# Designing a minibinder against LSm5: a residue-by-residue walkthrough

The target is LSm5, a member of the Sm-like protein family whose ring-shaped assemblies bind RNA. The chemical problem here is a mixed surface. One part is greasy: Leu5, Leu6, Pro7 and Leu10 near the start of the chain, then Met72, Val74 and Pro75 on a strand. Charge is scattered around it, with Glu9 and Glu28 negative and Lys13 positive. A binder has to cover the greasy part with well-fitted nonpolar side chains and still answer those charges.

The structures and the binding outcomes below all come from computation, and only experiments could confirm them.

Target sequence: MASQLLPLELIDKCVGSKIWVVMKGDKEFTGTLTGFDDYVNMVLEDVIEFDHQSGSQTKLPKILLNGNGIAMLVPGGEGPIGGS

Starting binder sequence: SEELEEIRKRLRIVEVEDFLVIVIPLRESDSVDDVMRAITEILREEGYGDFEPIGSMEFIRSVKKRKERYFNVLFRRAQ

The predicted pose of the binder on its target:
Amino acid sequence: MASQLLPLELIDKCVGSKIWVVMKGDKEFTGTLTGFDDYVNMVLEDVIEFDHQSGSQTKLPKILLNGNGIAMLVPGGEGPIGGS
Amino acid sequence: SEELEEIRKRLRIVEVEDFLVIVIPLRESDSVDDVMRAITEILREEGYGDFEPIGSMEFIRSVKKRKERYFNVLFRRAQ
């Protein structure tokens, strides 16, 4: 389901760029995509975590995102909805 | 048209080589089919007529006390 919107070819083209990742839960992340695998597990660096349940933002130097939890990837690192 | 311009205002388009990533917040009055048709027409007007949709989904963001519906479409250049 999520893999149809996360083709590995698109993800590969985003390596080295800032991306915005929306999780299936209440979390979103922005950060630089530094690596990924065939299961769409992703490593991001210079990360900002947005927790919509608490309203908090947390800076993290690095994070590993499990591909099973990813709903959407938007290249560019901007949240098109949060930027208004 | 006026309906297309309203949707264009809400529409986010991000191009990565031969992919387009589209995100739009949905209003309660929006029909997903109508929004999809509008996106297709807008893409033609913007010079992306050679891109075809390869997948779409709706998702919900929970922002504080509100639930917001969004529509996400992935396009790829034909060929």
């Amino acid at each position: 389901m999520a893999s149809q919107l996360l083709p590995l070819e698109l993800i590969d083209k985003c390596v080295g760029s800032k991306i915005w990742v929306v999780m299936k839960g209440d979390k979103e992340f922005t950060g630089t995509l530094t690596g990924f695998d065939d299961y769409v597990n992703m490593v991001l660096e210079d990360v900002i975590e947005f927790d919509h349940q608490s309203g908090s933002q947390t800076k993290l130097p690095k994070i590993l995102l499990n591909g099973n939890g990813i709903a959407m990837l938007v290249p560019g690192g901007e949240g098109p909805i949060g930027g208004s | 048209s006026e309906e297309l311009e309203e949707i264009r205002k809400r529409l986010r388009i991000v191009e990565v080589e031969d992919f387009l990533v589209i995100v739009i917040p949905l209003r309660e009055s929006d029909s997903v089919d109508d929004v999809m048709r509008a996106i297709t027409e807008i893409l033609r007007e913007e010079g992306y007529g050679d891109f075809e949709p390869i997948g779409s989904m709706e998702f919900i963001r929970s922002v504080k006390k509100r639930k917001e519906r969004y529509f996400n479409v992935l396009f790829r250049r034909a060929q």

The starting binder, a 79-residue minibinder, lays its strands against this surface. Its Phe19 covers Pro7, Glu9, Leu10 and Lys13 of the target, its Leu74 sits on Leu5 and Pro7, and its Arg61 forms a salt bridge with Glu28. Each mutant below is compared with the reference, meaning the best design up to that point.

## 1. Tyrosine 70 to tryptophan

The complex formed by the target and the binder bearing tyrosine 70 to tryptophan was predicted to be tighter than with the reference. Tyr70, on the binder's fourth strand, had rested on the target's Ile81. Trp70 showed no steady target contact of its own. Elsewhere, the binder's Arg12 now lay against the target's Trp20 and Ser62 met Asp26, while Val23 let go of Ile81. The gain may have come through those neighbours, but the contacts don't settle it. Trp70 was carried forward.

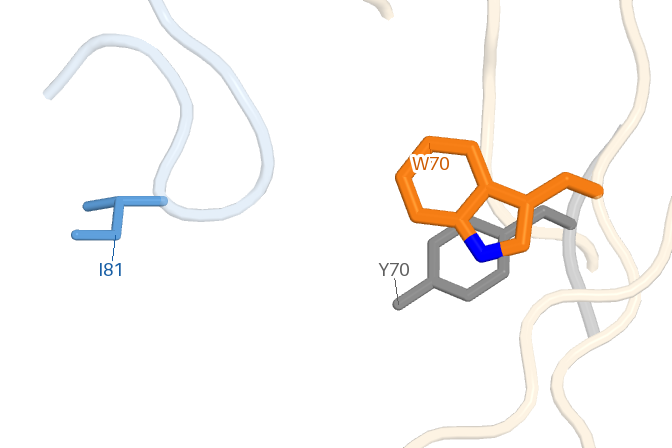
Close-up of tyrosine 70 to tryptophan, with the old side chain in gray, the new one in orange and the target's Ile81 in blue. Dashes in these pictures mark polar contacts in a single prediction; some don't hold up in repeat predictions, and the text doesn't count them.

## 2. Arginine 12 to glutamine

With arginine 12 to glutamine, the binder was predicted to rank far below the reference. Arg12, on the first strand, had lain against the target's Trp20 while its side chain hydrogen-bonded to the backbone of Gly79. Gln12 kept neither contact and only grazed Pro80. Glutamine is shorter and uncharged, which probably left it unable to do both of arginine's jobs. The reference kept Arg12.

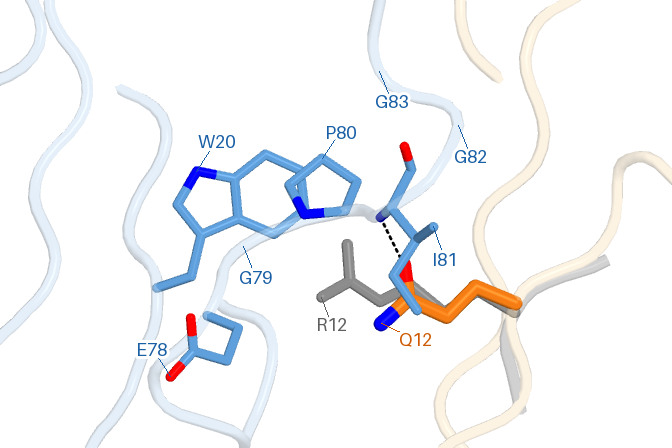
Close-up of arginine 12 to glutamine, with the target's Trp20, Gly79 and Pro80 among the residues drawn.

## 3. Arginine 61 to glutamate

I'd call arginine 61 to glutamate a clear loser for binding the target, going by the prediction, which put it far behind. Arg61, on the third strand, had paired with the target's Glu28 in a salt bridge and rested on Trp20. For Glu61 the model gave no placement worth trusting, so its new contacts can't be read. The likely reason is charge: the edit set a negative side chain where the target already had one. Arg61 stayed.

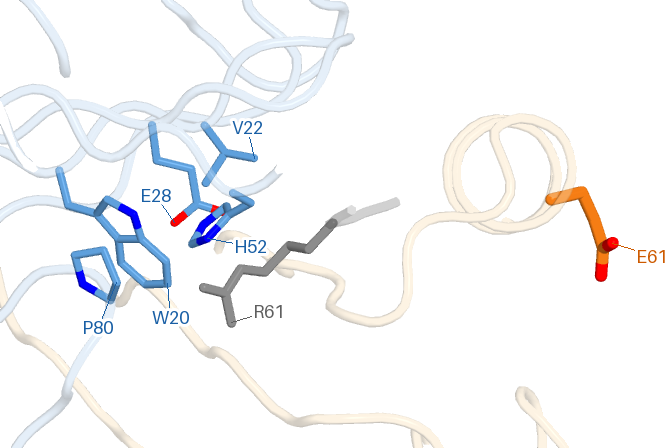
Close-up of arginine 61 to glutamate, the mutant laid onto the earlier design's pose, with the target's Trp20 and Glu28 among the residues drawn.

## 4. Arginine 12 to histidine

The arginine 12 to histidine mutation was predicted to compromise affinity for the target, though not as badly as the two edits before it. Arg12 had touched Trp20 and hydrogen-bonded to the backbone of Gly79. His12 gave up both and settled on the target's Ile81 instead. Histidine has a ring to offer a greasy neighbour, but it is shorter than arginine, and that one contact presumably didn't repay the two lost. Arg12 stayed in the reference.

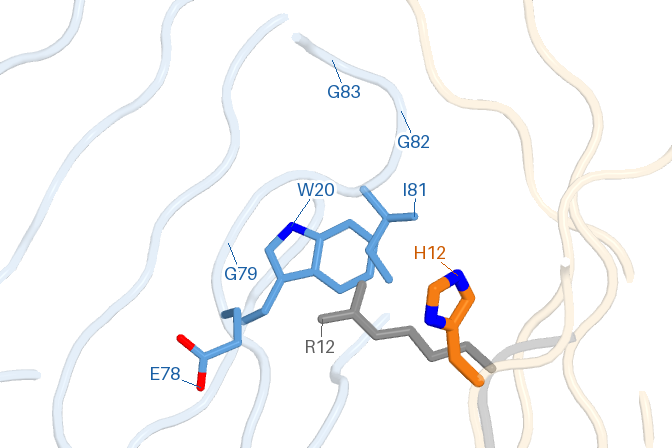
Close-up of arginine 12 to histidine, with the target's Trp20, Gly79 and Ile81 among the residues drawn.

## 5. Valine 23 to alanine

Consider valine 23 to alanine, which was predicted to worsen binding by a wide margin. Val23, on the second strand, had made only light contact with the target's Met72 and Val74. Ala23 still rested on Val74 but no longer reached Met72. The smaller side chain covers less nonpolar surface, which is a plausible reason for the drop, although the size of the drop is more than such light contacts would suggest. Val23 was kept.

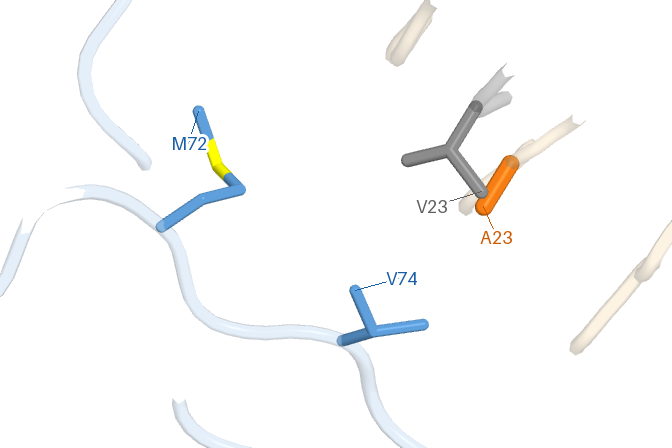
Close-up of valine 23 to alanine, with the target's Met72 and Val74 drawn.

## 6. Arginine 61 to asparagine

Under the arginine 61 to asparagine mutant, interaction with the target was predicted to be strongly disfavoured. As before, the reference had Arg61 bridging to the target's Glu28 and resting on Trp20. Asn61 carries no charge, and the model could not place this complex reliably. Glutamate had also failed here in the predictions, so repulsion can't be the whole story: losing the positive charge alone seems to be costly. Arg61 stayed once more.

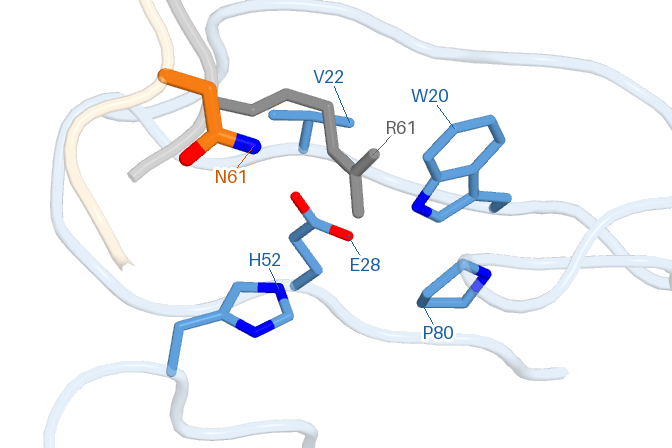
Close-up of arginine 61 to asparagine, the mutant laid onto the earlier design's pose, with the target's Trp20 and Glu28 among the residues drawn.

## 7. Leucine 74 to methionine

The complex formed by the target and the binder bearing leucine 74 to methionine was predicted to be looser than with the reference. Leu74, on the fourth strand, had sat among the target's Leu5, Pro7 and Leu10. Met74 held all three and added Leu6, so a tally of contacts would have pointed the other way. Methionine is more flexible than leucine, and holding it in place may cost something, but the contacts themselves don't explain the result. Leu74 remained.

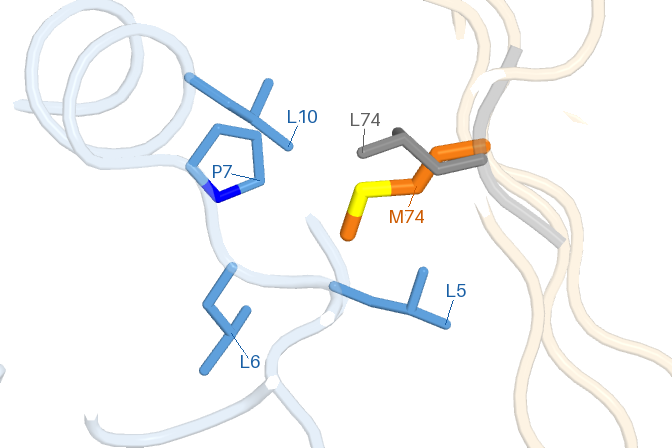
Close-up of leucine 74 to methionine, with the target's Leu5, Leu6, Pro7 and Leu10 drawn.

## 8. Phenylalanine 59 to isoleucine

With phenylalanine 59 to isoleucine, the binder was predicted to rank above the reference. Phe59, on the third strand, had rested on the target's Val22 and Met72; Ile59 kept only Met72. Around it, the binder's Phe19 took up Pro7, Val21 took up Leu6 and Val23 sat more firmly on Met72. Arg61 moved off Trp20, and Ser62 lost Asp26. A smaller nonpolar side chain may have let the neighbouring strand settle closer. Ile59 joined Trp70 in the reference.

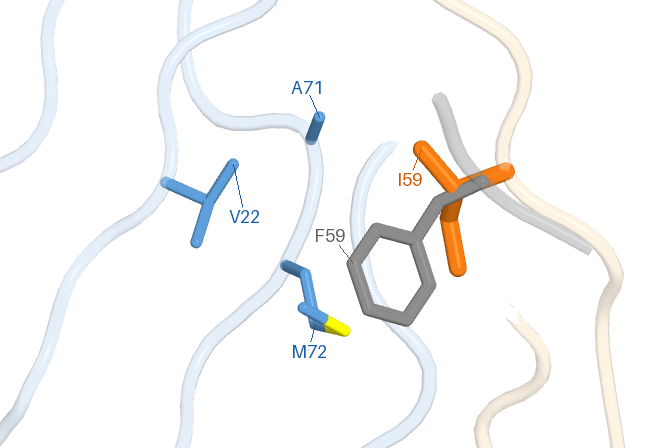
Close-up of phenylalanine 59 to isoleucine, with the target's Val22, Ala71 and Met72 drawn.

## 9. Phenylalanine 19 to methionine

I'd call phenylalanine 19 to methionine a loser for binding the target, and by a large predicted margin. Phe19, on the second strand, had covered the target's Pro7, Glu9 and Leu10. Met19 kept Glu9 and Leu10 and touched Lys13, but it lost Pro7. Nearby, Val21 swapped Leu6 for Leu10. Methionine is nonpolar too, so what went missing was the aromatic ring, which probably suited the proline better. Phe19 stayed.

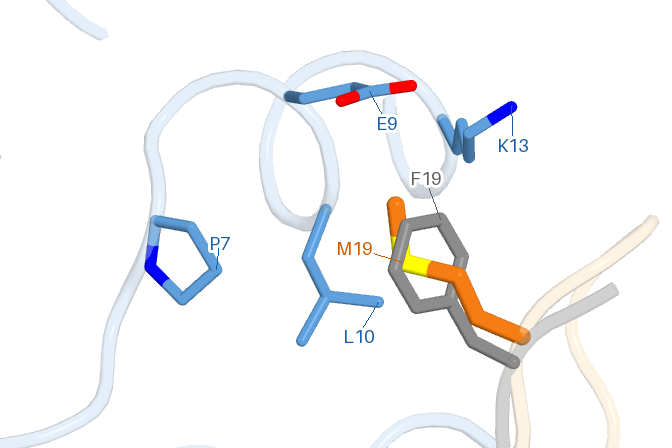
Close-up of phenylalanine 19 to methionine, with the target's Pro7, Glu9, Leu10 and Lys13 drawn.

## 10. Arginine 12 to glutamine, on the newer reference

This is the edit from the second mutant, now made with Ile59 in place. The arginine 12 to glutamine mutation was again predicted to compromise affinity for the target severely. Arg12 had kept its contact with Trp20 and its hydrogen bond to the backbone of Gly79. This time the model offered no dependable position for Gln12. The same verdict in two backgrounds suggests that the need for arginine here doesn't hinge on residue 59. Arg12 was retained.

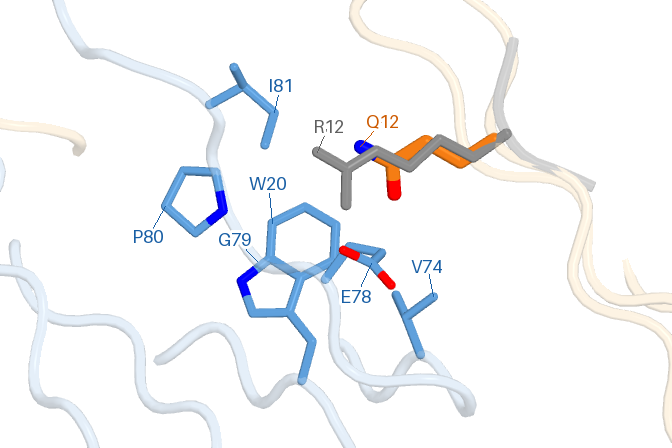
Close-up of arginine 12 to glutamine, the mutant laid onto the earlier design's pose, with the target's Trp20, Gly79 and Pro80 among the residues drawn.

## 11. Asparagine 72 to valine

Consider asparagine 72 to valine, which was predicted to worsen binding greatly. Asn72, on the fourth strand, had touched the target's Leu5 and Met72, and Val72 touched the same two. The one listed loss was elsewhere, where the binder's Arg61 no longer rested on Glu28. With the direct contacts unchanged, the missing polar group is the likeliest culprit, though that is an inference. Asn72 stayed.

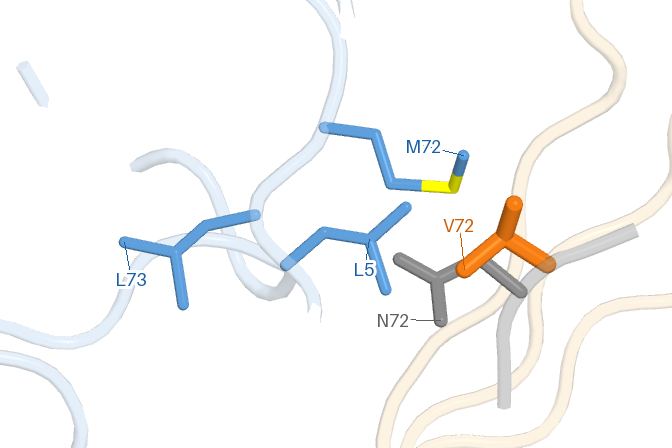
Close-up of asparagine 72 to valine, with the target's Leu5, Met72 and Leu73 drawn.

## 12. Asparagine 72 to glutamine

Under the asparagine 72 to glutamine mutant, interaction with the target was predicted to be favoured over the reference. Gln72 kept Leu5 and Met72, as Asn72 had, and its side chain added a hydrogen bond to the backbone of the target's Leu73. The binder's Val21 also gained Leu10. Glutamine carries the same polar group as asparagine on a longer arm, which probably gave it the reach for that bond. Gln72 was carried forward with Trp70 and Ile59.

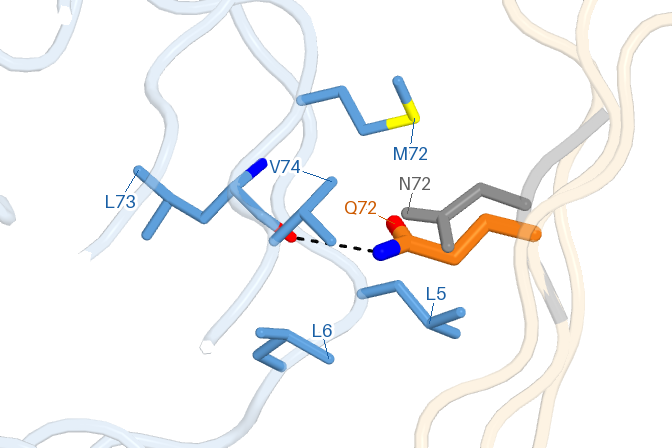
Close-up of asparagine 72 to glutamine, with the target's Leu5, Met72 and Leu73 among the residues drawn.

## 13. Methionine 57 to tyrosine

The complex formed by the target and the binder bearing methionine 57 to tyrosine was predicted to be looser than with the reference. Met57, on the third strand, had rested on the target's Leu5. Tyr57 kept Leu5, touched Gln4 and hydrogen-bonded to the backbone of Gln4. Meanwhile the binder's Asp18 lost its salt bridge with Lys13, Phe19 lost Pro7 and Val21 lost Leu10. The bulkier ring may have disturbed those neighbours, at a higher price than the new bond repaid. Met57 stayed.

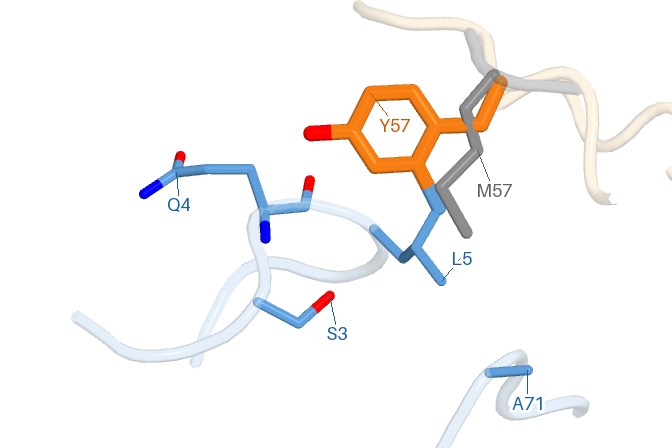
Close-up of methionine 57 to tyrosine, with the target's Ser3, Gln4, Leu5 and Ala71 drawn.

## 14. Glutamate 17 to aspartate

With glutamate 17 to aspartate, the binder was predicted to rank alongside the reference. Glu17, in a loop, had formed a salt bridge with the target's Lys13, and Asp17 formed it too. Val16 and Asp18 lost their contacts with Lys13, while Arg76 no longer sat near that like-charged lysine. Keeping the negative charge probably mattered more than the side chain's length. With no gain to bank, the reference kept Glu17.

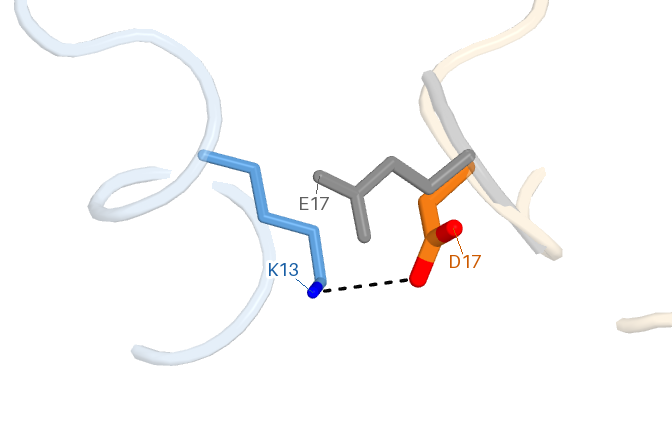
Close-up of glutamate 17 to aspartate, with the target's Lys13 drawn.

## 15. Leucine 74 to lysine

I'd call leucine 74 to lysine a heavy loser for binding the target, on the model's estimate. Leu74 had rested on the target's Leu5 and Pro7; Lys74 gave up both and lay on Leu6. The binder's Val21 lost Leu10, Trp70 lost Met72, and Arg61 lost its hydrogen bond to the backbone of Gly25. Putting a charge among nonpolar residues is the probable fault. Leu74 stayed.

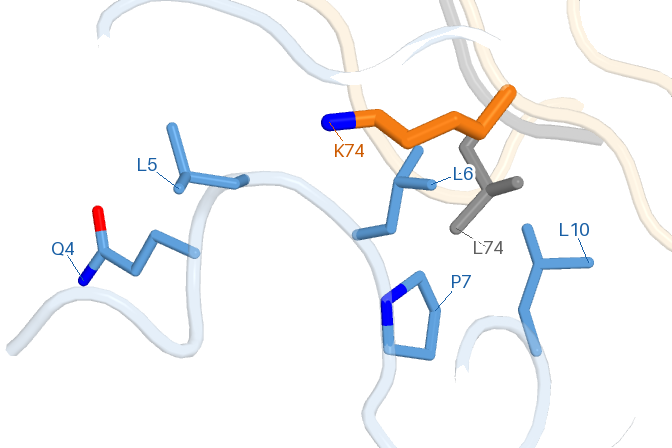
Close-up of leucine 74 to lysine, with the target's Leu5, Leu6 and Pro7 among the residues drawn.

## 16. Lysine 64 to glycine

The lysine 64 to glycine mutation was predicted to spare affinity for the target. Lys64, in a loop, had made only slight contact with the target's Asp26 and His52, and Gly64 retained a trace of the Asp26 contact. A side chain doing so little at the interface had little to lose. The reference kept Lys64.

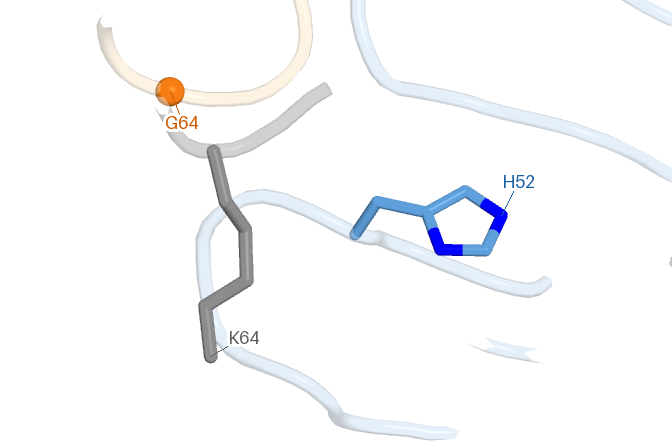
Close-up of lysine 64 to glycine, with the target's His52 drawn.

## 17. Serine 62 to phenylalanine

Consider serine 62 to phenylalanine, which was predicted to leave binding about where it was. Ser62, on the third strand, had skimmed the target's Asp26, and Phe62 did no more. Ile59 gained Ala71 and Val16 lost Lys13. The large ring evidently found no nonpolar partner on the target, which fits the flat result. Ser62 stayed in the reference.

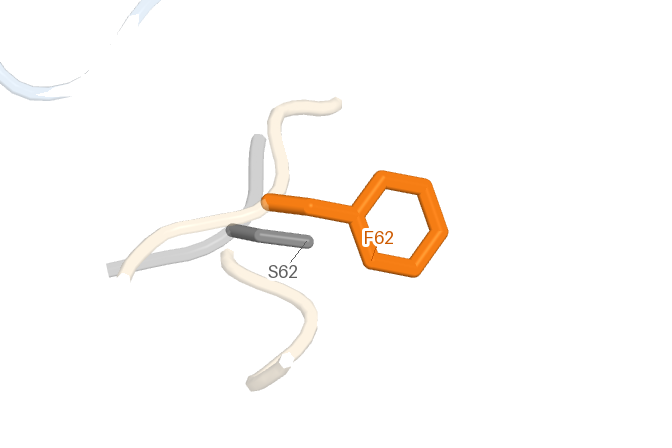
Close-up of serine 62 to phenylalanine, with no target residue close enough to be drawn.

## 18. Glutamine 72 to arginine

Under the glutamine 72 to arginine mutant, interaction with the target was predicted to be strongly disfavoured. Gln72 had rested on Leu5 and Met72 while its side chain hydrogen-bonded to the backbone of Leu73. The model could not settle Arg72 into a credible position. Arginine can hydrogen-bond as well, so the added charge and bulk beside nonpolar residues are the likelier problem. Gln72 stayed.

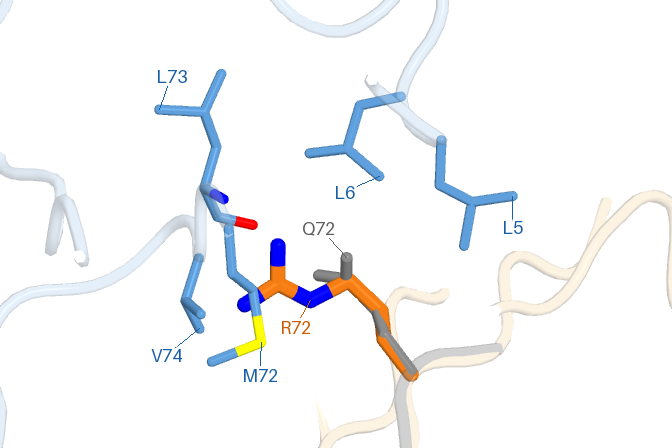
Close-up of glutamine 72 to arginine, the mutant laid onto the earlier design's pose, with the target's Leu5, Met72 and Leu73 among the residues drawn.

## 19. Glycine 55 to glutamate

The complex formed by the target and the binder bearing glycine 55 to glutamate was predicted to be looser than with the reference. Gly55, on the third strand, had just brushed the target's Leu5, and Glu55 just brushed Gln4 and Pro7. Ile59 gained Ala71, but Phe19 lost Pro7, Val21 lost Leu10 and Gln72 lost Leu5. A charged side chain beside this greasy patch probably unsettled its neighbours. Gly55 stayed.

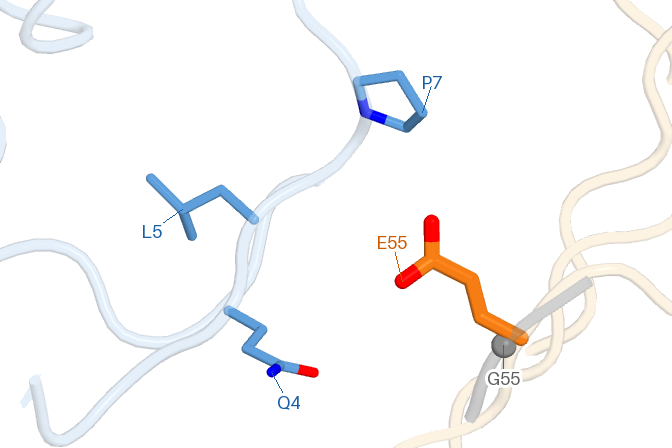
Close-up of glycine 55 to glutamate, with the target's Gln4, Leu5 and Pro7 drawn.

## The final design

The best design overall was the reference left standing at the end: the starting binder with Trp70, Ile59 and Gln72. It was predicted to bind far better than the starting design, and the model was confident in its interface.

Final binder sequence: SEELEEIRKRLRIVEVEDFLVIVIPLRESDSVDDVMRAITEILREEGYGDFEPIGSMEIIRSVKKRKERWFQVLFRRAQ

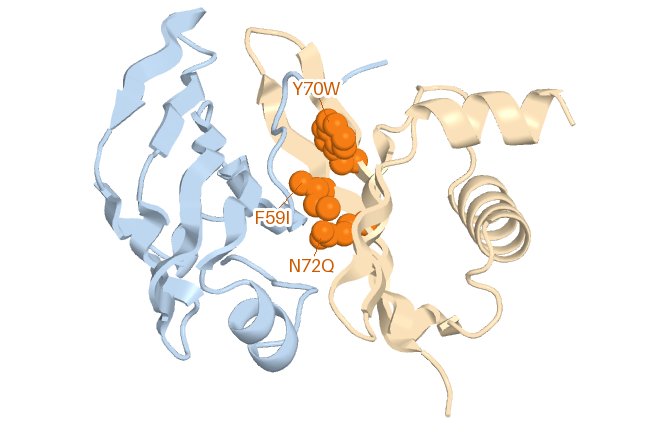
The whole final complex, with the target in pale blue, the binder in pale orange and the side chains that differ from the start as orange spheres.

## What this target wants from a binder

The predictions favor a nonpolar core with the right shapes, not just any greasy residue. Position 74 wants leucine against the target's Leu5 and Pro7; methionine was worse and lysine far worse. Position 19 wants phenylalanine over methionine, near Pro7 and Leu10. Position 23 wants valine over alanine, position 57 methionine over tyrosine, and position 59 isoleucine over phenylalanine.

Around that core, specific polar side chains carry weight. Position 61 wants arginine facing Glu28, since both a negative and a neutral replacement fell far behind. Position 12 also wants arginine, which met Trp20 and the backbone of Gly79 in a way that neither glutamine nor histidine matched. Position 72 wants an uncharged polar side chain long enough to reach the backbone of Leu73: glutamine beat asparagine, while valine and arginine both did badly. At position 17, either acidic residue served opposite Lys13.

Tryptophan at position 70 was favored over tyrosine, for reasons the contacts leave open. Positions 62 and 64 tolerated the one change tried at each, so they offer little leverage. The things to avoid are a charge placed against the Leu5 to Pro7 patch, loss of the positive charge facing Glu28, and the assumption that more contacts mean better binding. Methionine 74 and tyrosine 57 each added contacts of their own and were still predicted to bind less well.